Student: The target is a HAD family hydrolase: MRYPPTSTALSTNLPAITTNPPSDVLLGPSLGPGSASRPSRPTAIILDLFGTLVAAPSAAERTAAAAQVAEVLSVPWTAAELALASSWRVRHDGQLRSTSDVAALLIAHCDAPASCADELERLLAQLARNRLQAEATLLQALKELRRAGCRLTLLSDASPDIAEAWSSSDLAPHFDAVMFSCRLGAVKPAPQLYSAVLKATGATPEQVLYCGDGGGDELAGAERAGMRAVLVARRGGADCLAFGETTWTGRAIPEVEALPALLSTWRER

The starting minibinder is: MEFLIKAAKRVVEVGDKEGAIIFYLDILLSKKNPGKFISYKKGKKLAEESDIDEEEVIKEIKELYEELKK

In silico complex, binder last:
Amino acid sequence: MRYPPTSTALSTNLPAITTNPPSDVLLGPSLGPGSASRPSRPTAIILDLFGTLVAAPSAAERTAAAAQVAEVLSVPWTAAELALASSWRVRHDGQLRSTSDVAALLIAHCDAPASCADELERLLAQLARNRLQAEATLLQALKELRRAGCRLTLLSDASPDIAEAWSSSDLAPHFDAVMFSCRLGAVKPAPQLYSAVLKATGATPEQVLYCGDGGGDELAGAERAGMRAVLVARRGGADCLAFGETTWTGRAIPEVEALPALLSTWRER
Amino acid sequence: MEFLIKAAKRVVEVGDKEGAIIFYLDILLSKKNPGKFISYKKGKKLAEESDIDEEEVIKEIKELYEELKK
């Protein structure tokens, strides 16, 4: 799904550094209180989606989604699995514009009848909506960050079905800007994604904090663009991990919900 | 490529040997021609016409998966 992940279709692994201190303890504490050398608070926060704001699909969820696609198309499970796995790049890099295009691609991969298109499109839309379910505590943390003066921007490797489902999600009202790989024409860590996000925020790179689970070398990409980055340590199943994740020695937090408390220890801008 | 290898591993785990060959052929295609793929029907035809050793393919897929984990 995602590659980084998969959806039903979209997902990661941690051969890389995992943060193992207690989940309520922020790694890399700020410098002493009141010091001008404490990090300055960002004016903008860029957030990854899968594995950061919502769970990345597990292997079991990917298998179940492939089975649903196979049922709609009247093909073997393996045919649906092949279509989903082999099409990841095409679905995420801007070659497709709509959920309808994704359905047509999967139908073509599976040699299924075009008459399946409407039902498959409805399935893909439903699966996308299900993946965008966020916990109430996460939504509250987003509100707190905005009240503290941070602009929030989403940067996600996502296929068009996810992009189309976004506006009806409970997440959408909390974001000032939303950037999807399928709309920008590249996947993380391509520099053009980070440039587009910087333009959307209007902030200098030094004013930006990037938060993500590390999939697709996204944190290294953010740092190369001049942003500060924080790893959101993943607590979901290990089979959701991106294999492309590398070692990370910078700051980590256990979940986005810890971000308001972390930033409250930082210097006012 | 990561997702194709992971999916190939799951196909091996469920015991679908023909499916494993089809996935392996698509992995080889993807390495040579990124962004290209074969349909299931074409892959099945190529698998049937090929003199590919099922057990060797399964071994290769497992090795590719272990390399991903590093």

Tutor: All structures and effects of changes here are computed predictions, not measurements.

Student: The first step makes Glu2Lys and Val14Lys in binder helix 1, where the old residues touch target Phe243 and Trp77, respectively. What happens?

Tutor: The pair is predicted to be beneficial and becomes the incumbent, the design to build on. Lys2 forms a salt bridge with target Glu245, and Lys14 still lies against Trp77, though binder Phe37 loses target Leu105. The new charge pairing may help, but neither change is isolated.

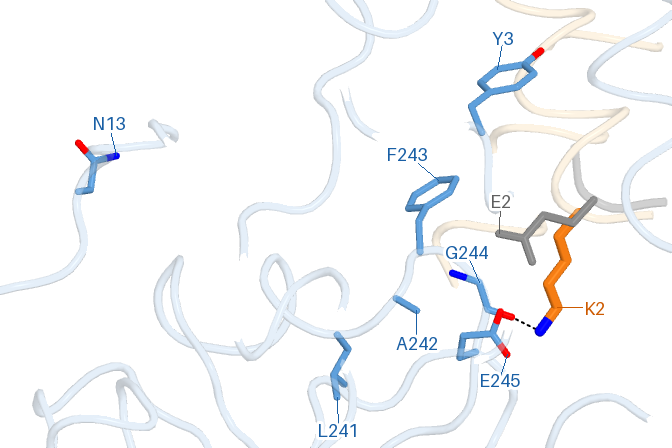
Glu2Lys near target Phe243 and Glu245, with the old side chain gray, the new one orange and target residues blue. In every panel, a dashed line is a polar contact in that particular model; only those that persist from model to model count as bonds in the text.

Student: What about Ala7Trp in helix 1, with Asp16Tyr and Ser39Gln in loops? Ala7 sits against target Glu81, Asp16 hydrogen-bonds to target Thr78, and Ser39 touches target His109.

Tutor: Predicted binding is sharply reduced, so the incumbent stays. The binder has no reliable placement from which to read contacts. Tryptophan may be too bulky for alanine's space, and tyrosine may forfeit the hydrogen bond.

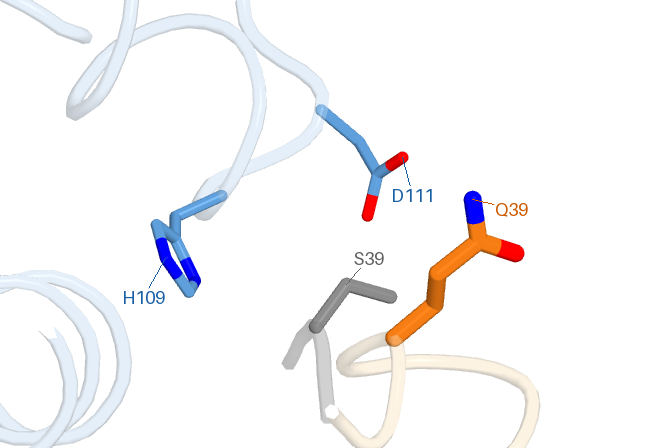
Ser39Gln, overlaid on the incumbent's pose, near target His109 and Asp111.

Student: Next come Phe3Tyr and Lys6Ala in helix 1 and Asp26Asn in helix 2. The old residues meet target Trp88, Phe243 and Leu82, respectively.

Tutor: Predicted binding is improved, and all three are kept. Tyr3 and Asn26 retain those partners, while Ala6 makes no lasting contact. Binder Phe37 loses target Ser86, and binder Tyr40 and Lys41 lose backbone hydrogen bonds to the target. These contacts don't explain the gain.

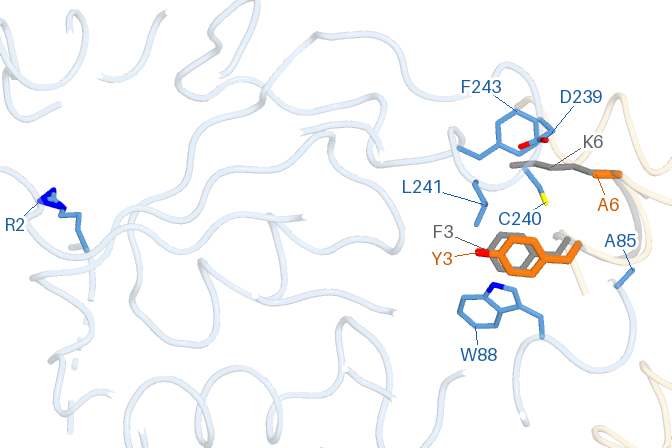
Phe3Tyr and Lys6Ala near target Trp88 and Phe243.

Student: And Phe23Glu in helix 2, with Tyr65Phe and Leu68Phe in helix 4? Phe23 rests on target Thr78, Glu81 and Leu82, Tyr65 grazes target Asp239, and Leu68 has no regular partner.

Tutor: This is predicted to be strongly deleterious and is dropped. The binder shifts, with Phe65 on target Leu241 and Phe68 on target Phe243, while Glu23 keeps only Leu82. Replacing an aromatic ring with a negative charge near target Glu81 is a plausible cause.

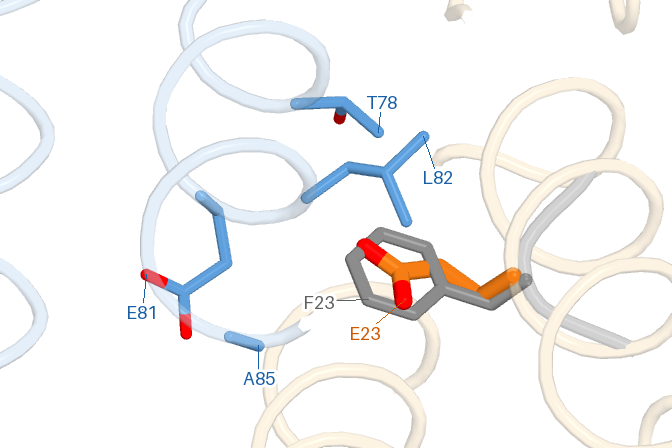
Phe23Glu near target Thr78, Glu81 and Leu82.

Student: How do Leu4Phe and Arg10Leu in helix 1 fare with Tyr40Trp in helix 3? Leu4 touches target Ala85 and Ser86. Arg10 meets target Ala59 and Arg62 and forms a salt bridge with Glu81. Tyr40 covers target Pro76, Thr78 and Ala79.

Tutor: Predicted binding is greatly reduced, and the incumbent stands. Phe4 adds target Leu82, and Trp40 keeps tyrosine's partners while gaining a backbone hydrogen bond to target His109. Leu10, however, touches only target Trp77. Losing the salt bridge may outweigh the added contacts.

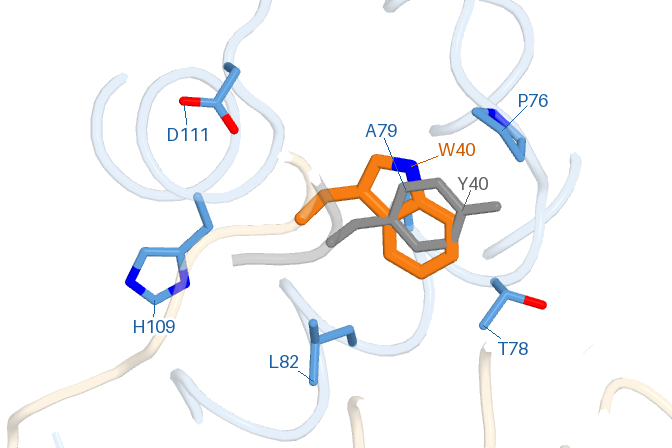
Tyr40Trp near target Pro76, Thr78, Ala79 and His109.

Student: Suppose those contacts of Arg10 and Tyr40 are tested by Arg10Lys and Tyr40Gln, along with Phe37Thr, where the loop phenylalanine touches target His109?

Tutor: The set is predicted to be highly deleterious and is discarded. No dependable binding arrangement emerges. Lysine keeps the charge but lacks arginine's reach and hydrogen-bonding geometry, and removing two rings probably costs packing.

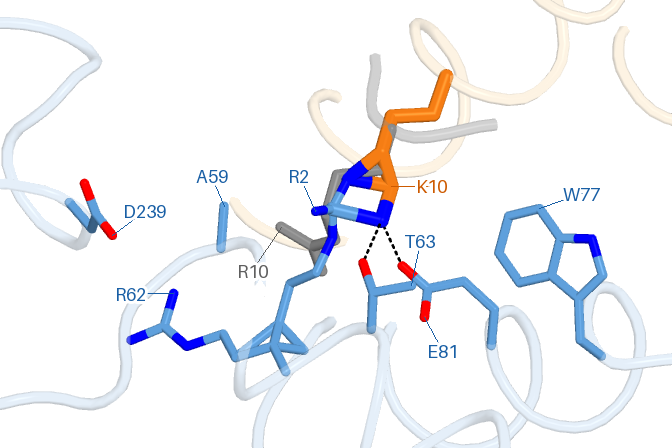
Arg10Lys near target Ala59, Arg62 and Glu81.

Student: What of Lys2Gly, Tyr3Arg, Phe37Ser and Tyr40Ser? Lys2 now has no steady partner, while the three rings meet target Trp88, His109 and the Pro76 patch, respectively.

Tutor: Expected binding is much reduced, so none is kept. The binder's position is uncertain. Serines probably cannot replace the aromatic surfaces, and glycine may loosen helix 1.

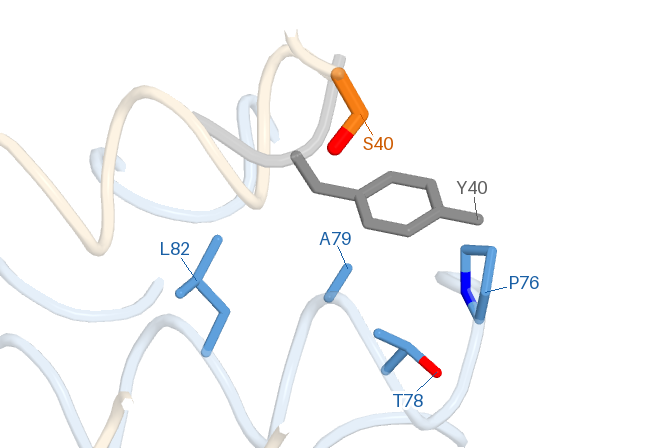
Tyr40Ser, overlaid on the incumbent's pose, near target Pro76, Thr78 and Ala79.

Student: Then Leu4Phe, Arg10Lys and Tyr40Asn, where the old residues face target Ala85, Glu81 and the Pro76 patch?

Tutor: These are predicted to be severely deleterious, and the incumbent remains. Again the binder cannot be placed with confidence. Every replacement of Tyr40 so far accompanies a large loss, suggesting its ring matters, but other changes always come along.

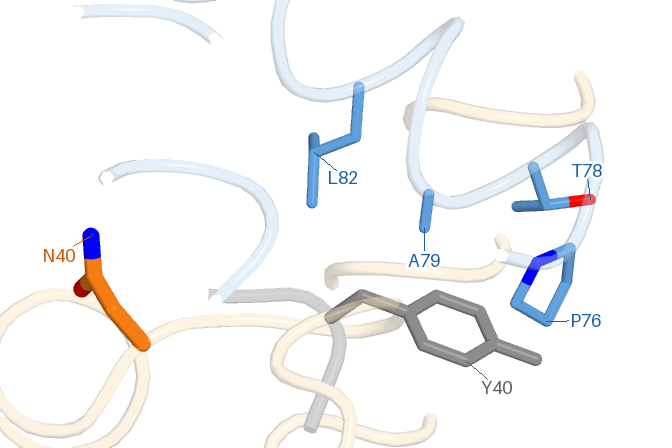
Tyr40Asn, overlaid on the incumbent's pose, near target Pro76, Thr78 and Ala79.

Student: Another step combines Lys14Ala, Asp16Glu, Ser39Tyr and Leu68Ile. Lys14 lies on target Trp77, Asp16 bonds to target Thr78, Ser39 brushes target Leu82, His109 and Asp111, and Leu68 lacks a stable contact.

Tutor: Predicted binding is heavily reduced, and the changes are dropped. Without a trustworthy pose, reasons are tentative: alanine may not reach Trp77, and the longer glutamate may misalign the hydrogen bond.

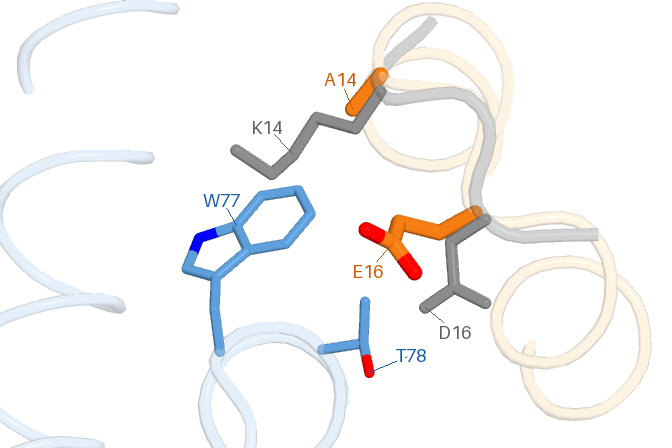
Asp16Glu and Lys14Ala near target Trp77 and Thr78.

Student: How about Lys9Leu, Leu28Glu and Lys69Leu, in helices 1, 2 and 4, plus Ser39Lys? Apart from Ser39's light touch, none has a consistent target contact.

Tutor: Together they are predicted to be beneficial, giving a new incumbent. Lys39 forms a salt bridge with target Asp111, hydrogen-bonds to the backbone of Ala108 and lies against His109. Leu69 skims target Ala242, Leu9 and Glu28 stay unengaged, and binder Lys2 gains target Phe243. The long, positive Lys39 is the likeliest contributor, though it isn't tested alone.

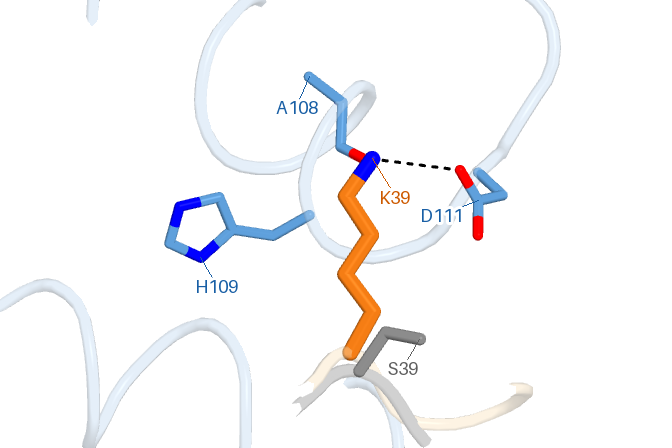
Ser39Lys near target Ala108, His109 and Asp111.

Student: What follows from Tyr3Lys, Asn26Met and Phe37Glu? Tyr3 touches target Trp88, Asn26 target Leu82, and Phe37 now both target Ser86 and His109.

Tutor: Modelled binding is greatly reduced, so the incumbent holds. Lys3 keeps Trp88 but comes near the like charge of target Arg62. Met26 keeps Leu82, while Glu37 only grazes its surroundings. Charge repulsion or lost packing could be responsible.

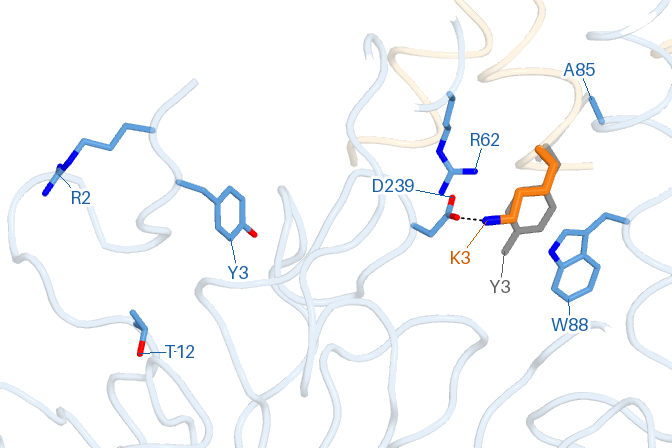
Tyr3Lys near target Arg62 and Trp88.

Student: And restoring two starting residues with Lys2Glu and Tyr3Phe, where the incumbent touches target Phe243 and Trp88?

Tutor: That is predicted to be neutral and isn't adopted. The binder shifts, but both contacts persist, and Phe3 adds target Arg62. Neither lysine's charge nor tyrosine's hydroxyl seems essential in this background.

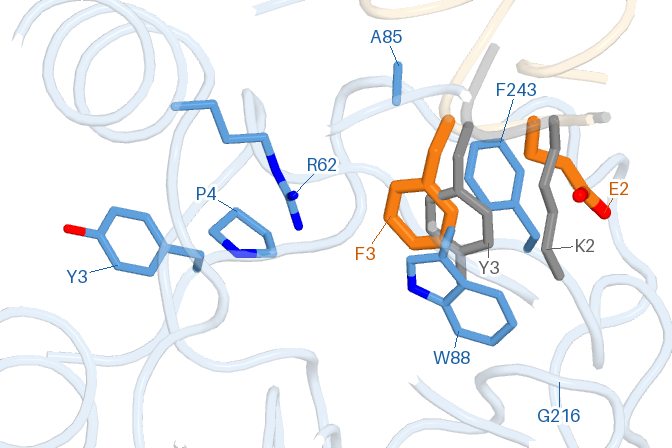
Tyr3Phe and Lys2Glu near target Arg62, Trp88 and Phe243.

Student: Now Tyr3Lys comes with Phe37Leu, replacing the rings on target Trp88 and on target Ser86 and His109.

Tutor: Predicted binding is essentially unchanged, and the incumbent stays. Lys3 again touches Trp88 near target Arg62, while Leu37 packs against target Leu82 and His109. Since Lys3 is tolerated here, the earlier loss more likely reflects Phe37Glu or Asn26Met. Position 37 may simply need a sizeable hydrophobic group.

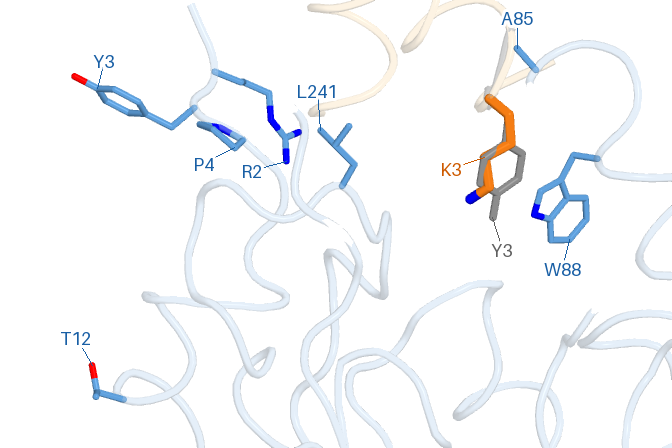
Tyr3Lys near target Ala85 and Trp88.

Student: What about Lys2Val, Ala7Val and Lys14Trp, where helix 1 meets target Phe243, Glu81 and Trp77, respectively?

Tutor: The trio is predicted to be strongly deleterious and is set aside. Those partners remain, and Trp14 adds the target's Tyr3, Pro4 and Pro5. But the pose moves, separating binder Arg10 from target Arg62 and binder Leu68 from target Phe243. Extra bulk at 7 or 14 may displace the helix.

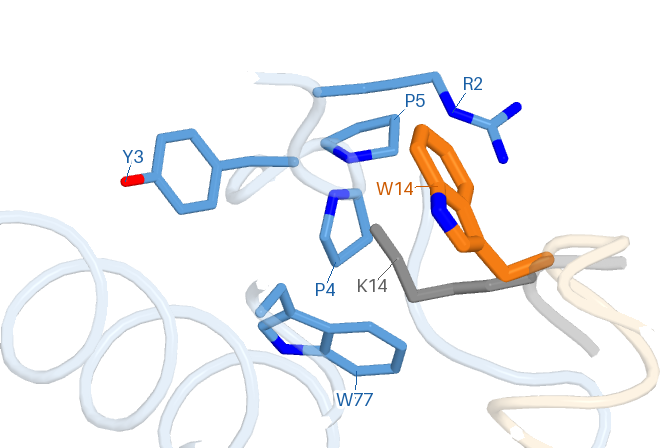
Lys14Trp near target Tyr3, Pro4, Pro5 and Trp77.

Student: And Tyr65His with Leu68Ile in helix 4? Tyr65 has no persistent contact, and Leu68 rests on target Phe243.

Tutor: Computed binding is about unchanged, so the incumbent is retained. His65 also lacks a partner, and Ile68 only brushes Phe243, suggesting that this contact contributes little.

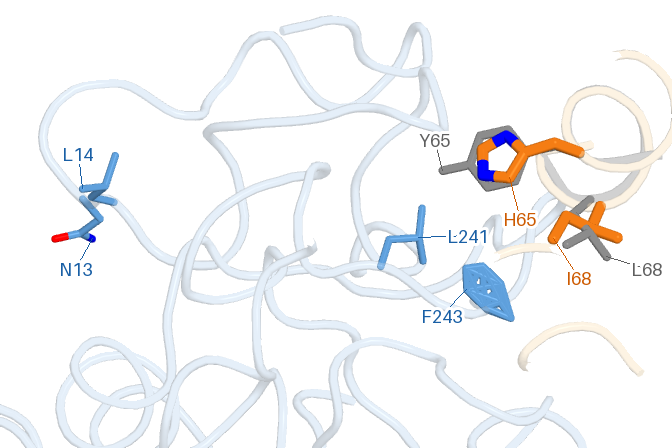
Leu68Ile and Tyr65His near target Leu241 and Phe243.

Student: Which design is best overall?

Tutor: The incumbent, carrying Glu2Lys, Phe3Tyr, Lys6Ala, Lys9Leu, Val14Lys, Asp26Asn, Leu28Glu, Ser39Lys and Lys69Leu. Its interface is confidently modelled, and predicted binding is greatly improved over the start. Its sequence is: MKYLIAAALRVVEKGDKEGAIIFYLNIELSKKNPGKFIKYKKGKKLAEESDIDEEEVIKEIKELYEELLK

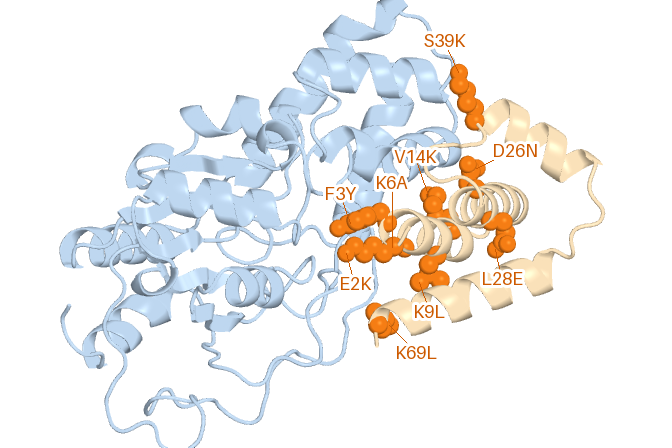
The final complex, with the target pale blue, the binder pale orange and side chains differing from the start as orange spheres.

Student: What does this target want from a binder?

Tutor: The predictions favor covering the target's Pro76 to Trp88 stretch with aromatic Phe23 and Tyr40, supported by aliphatic Leu4 and Val11. They also favor specific polar partners: binder Arg10 for target Glu81, binder Asp16 for target Thr78, and binder Lys39 for target Asp111. On the binder, position 7 seems best kept small, 14 suits lysine against target Trp77, and 37 suits phenylalanine or leucine against target His109. Positions 2, 3, 65 and 68 appear more tolerant.

They disfavor acidic residues at binder positions 23 and 37, added bulk at 7 and 14, and replacing Arg10, Asp16 or Tyr40. Because the changes come in groups, each of these preferences remains an inference.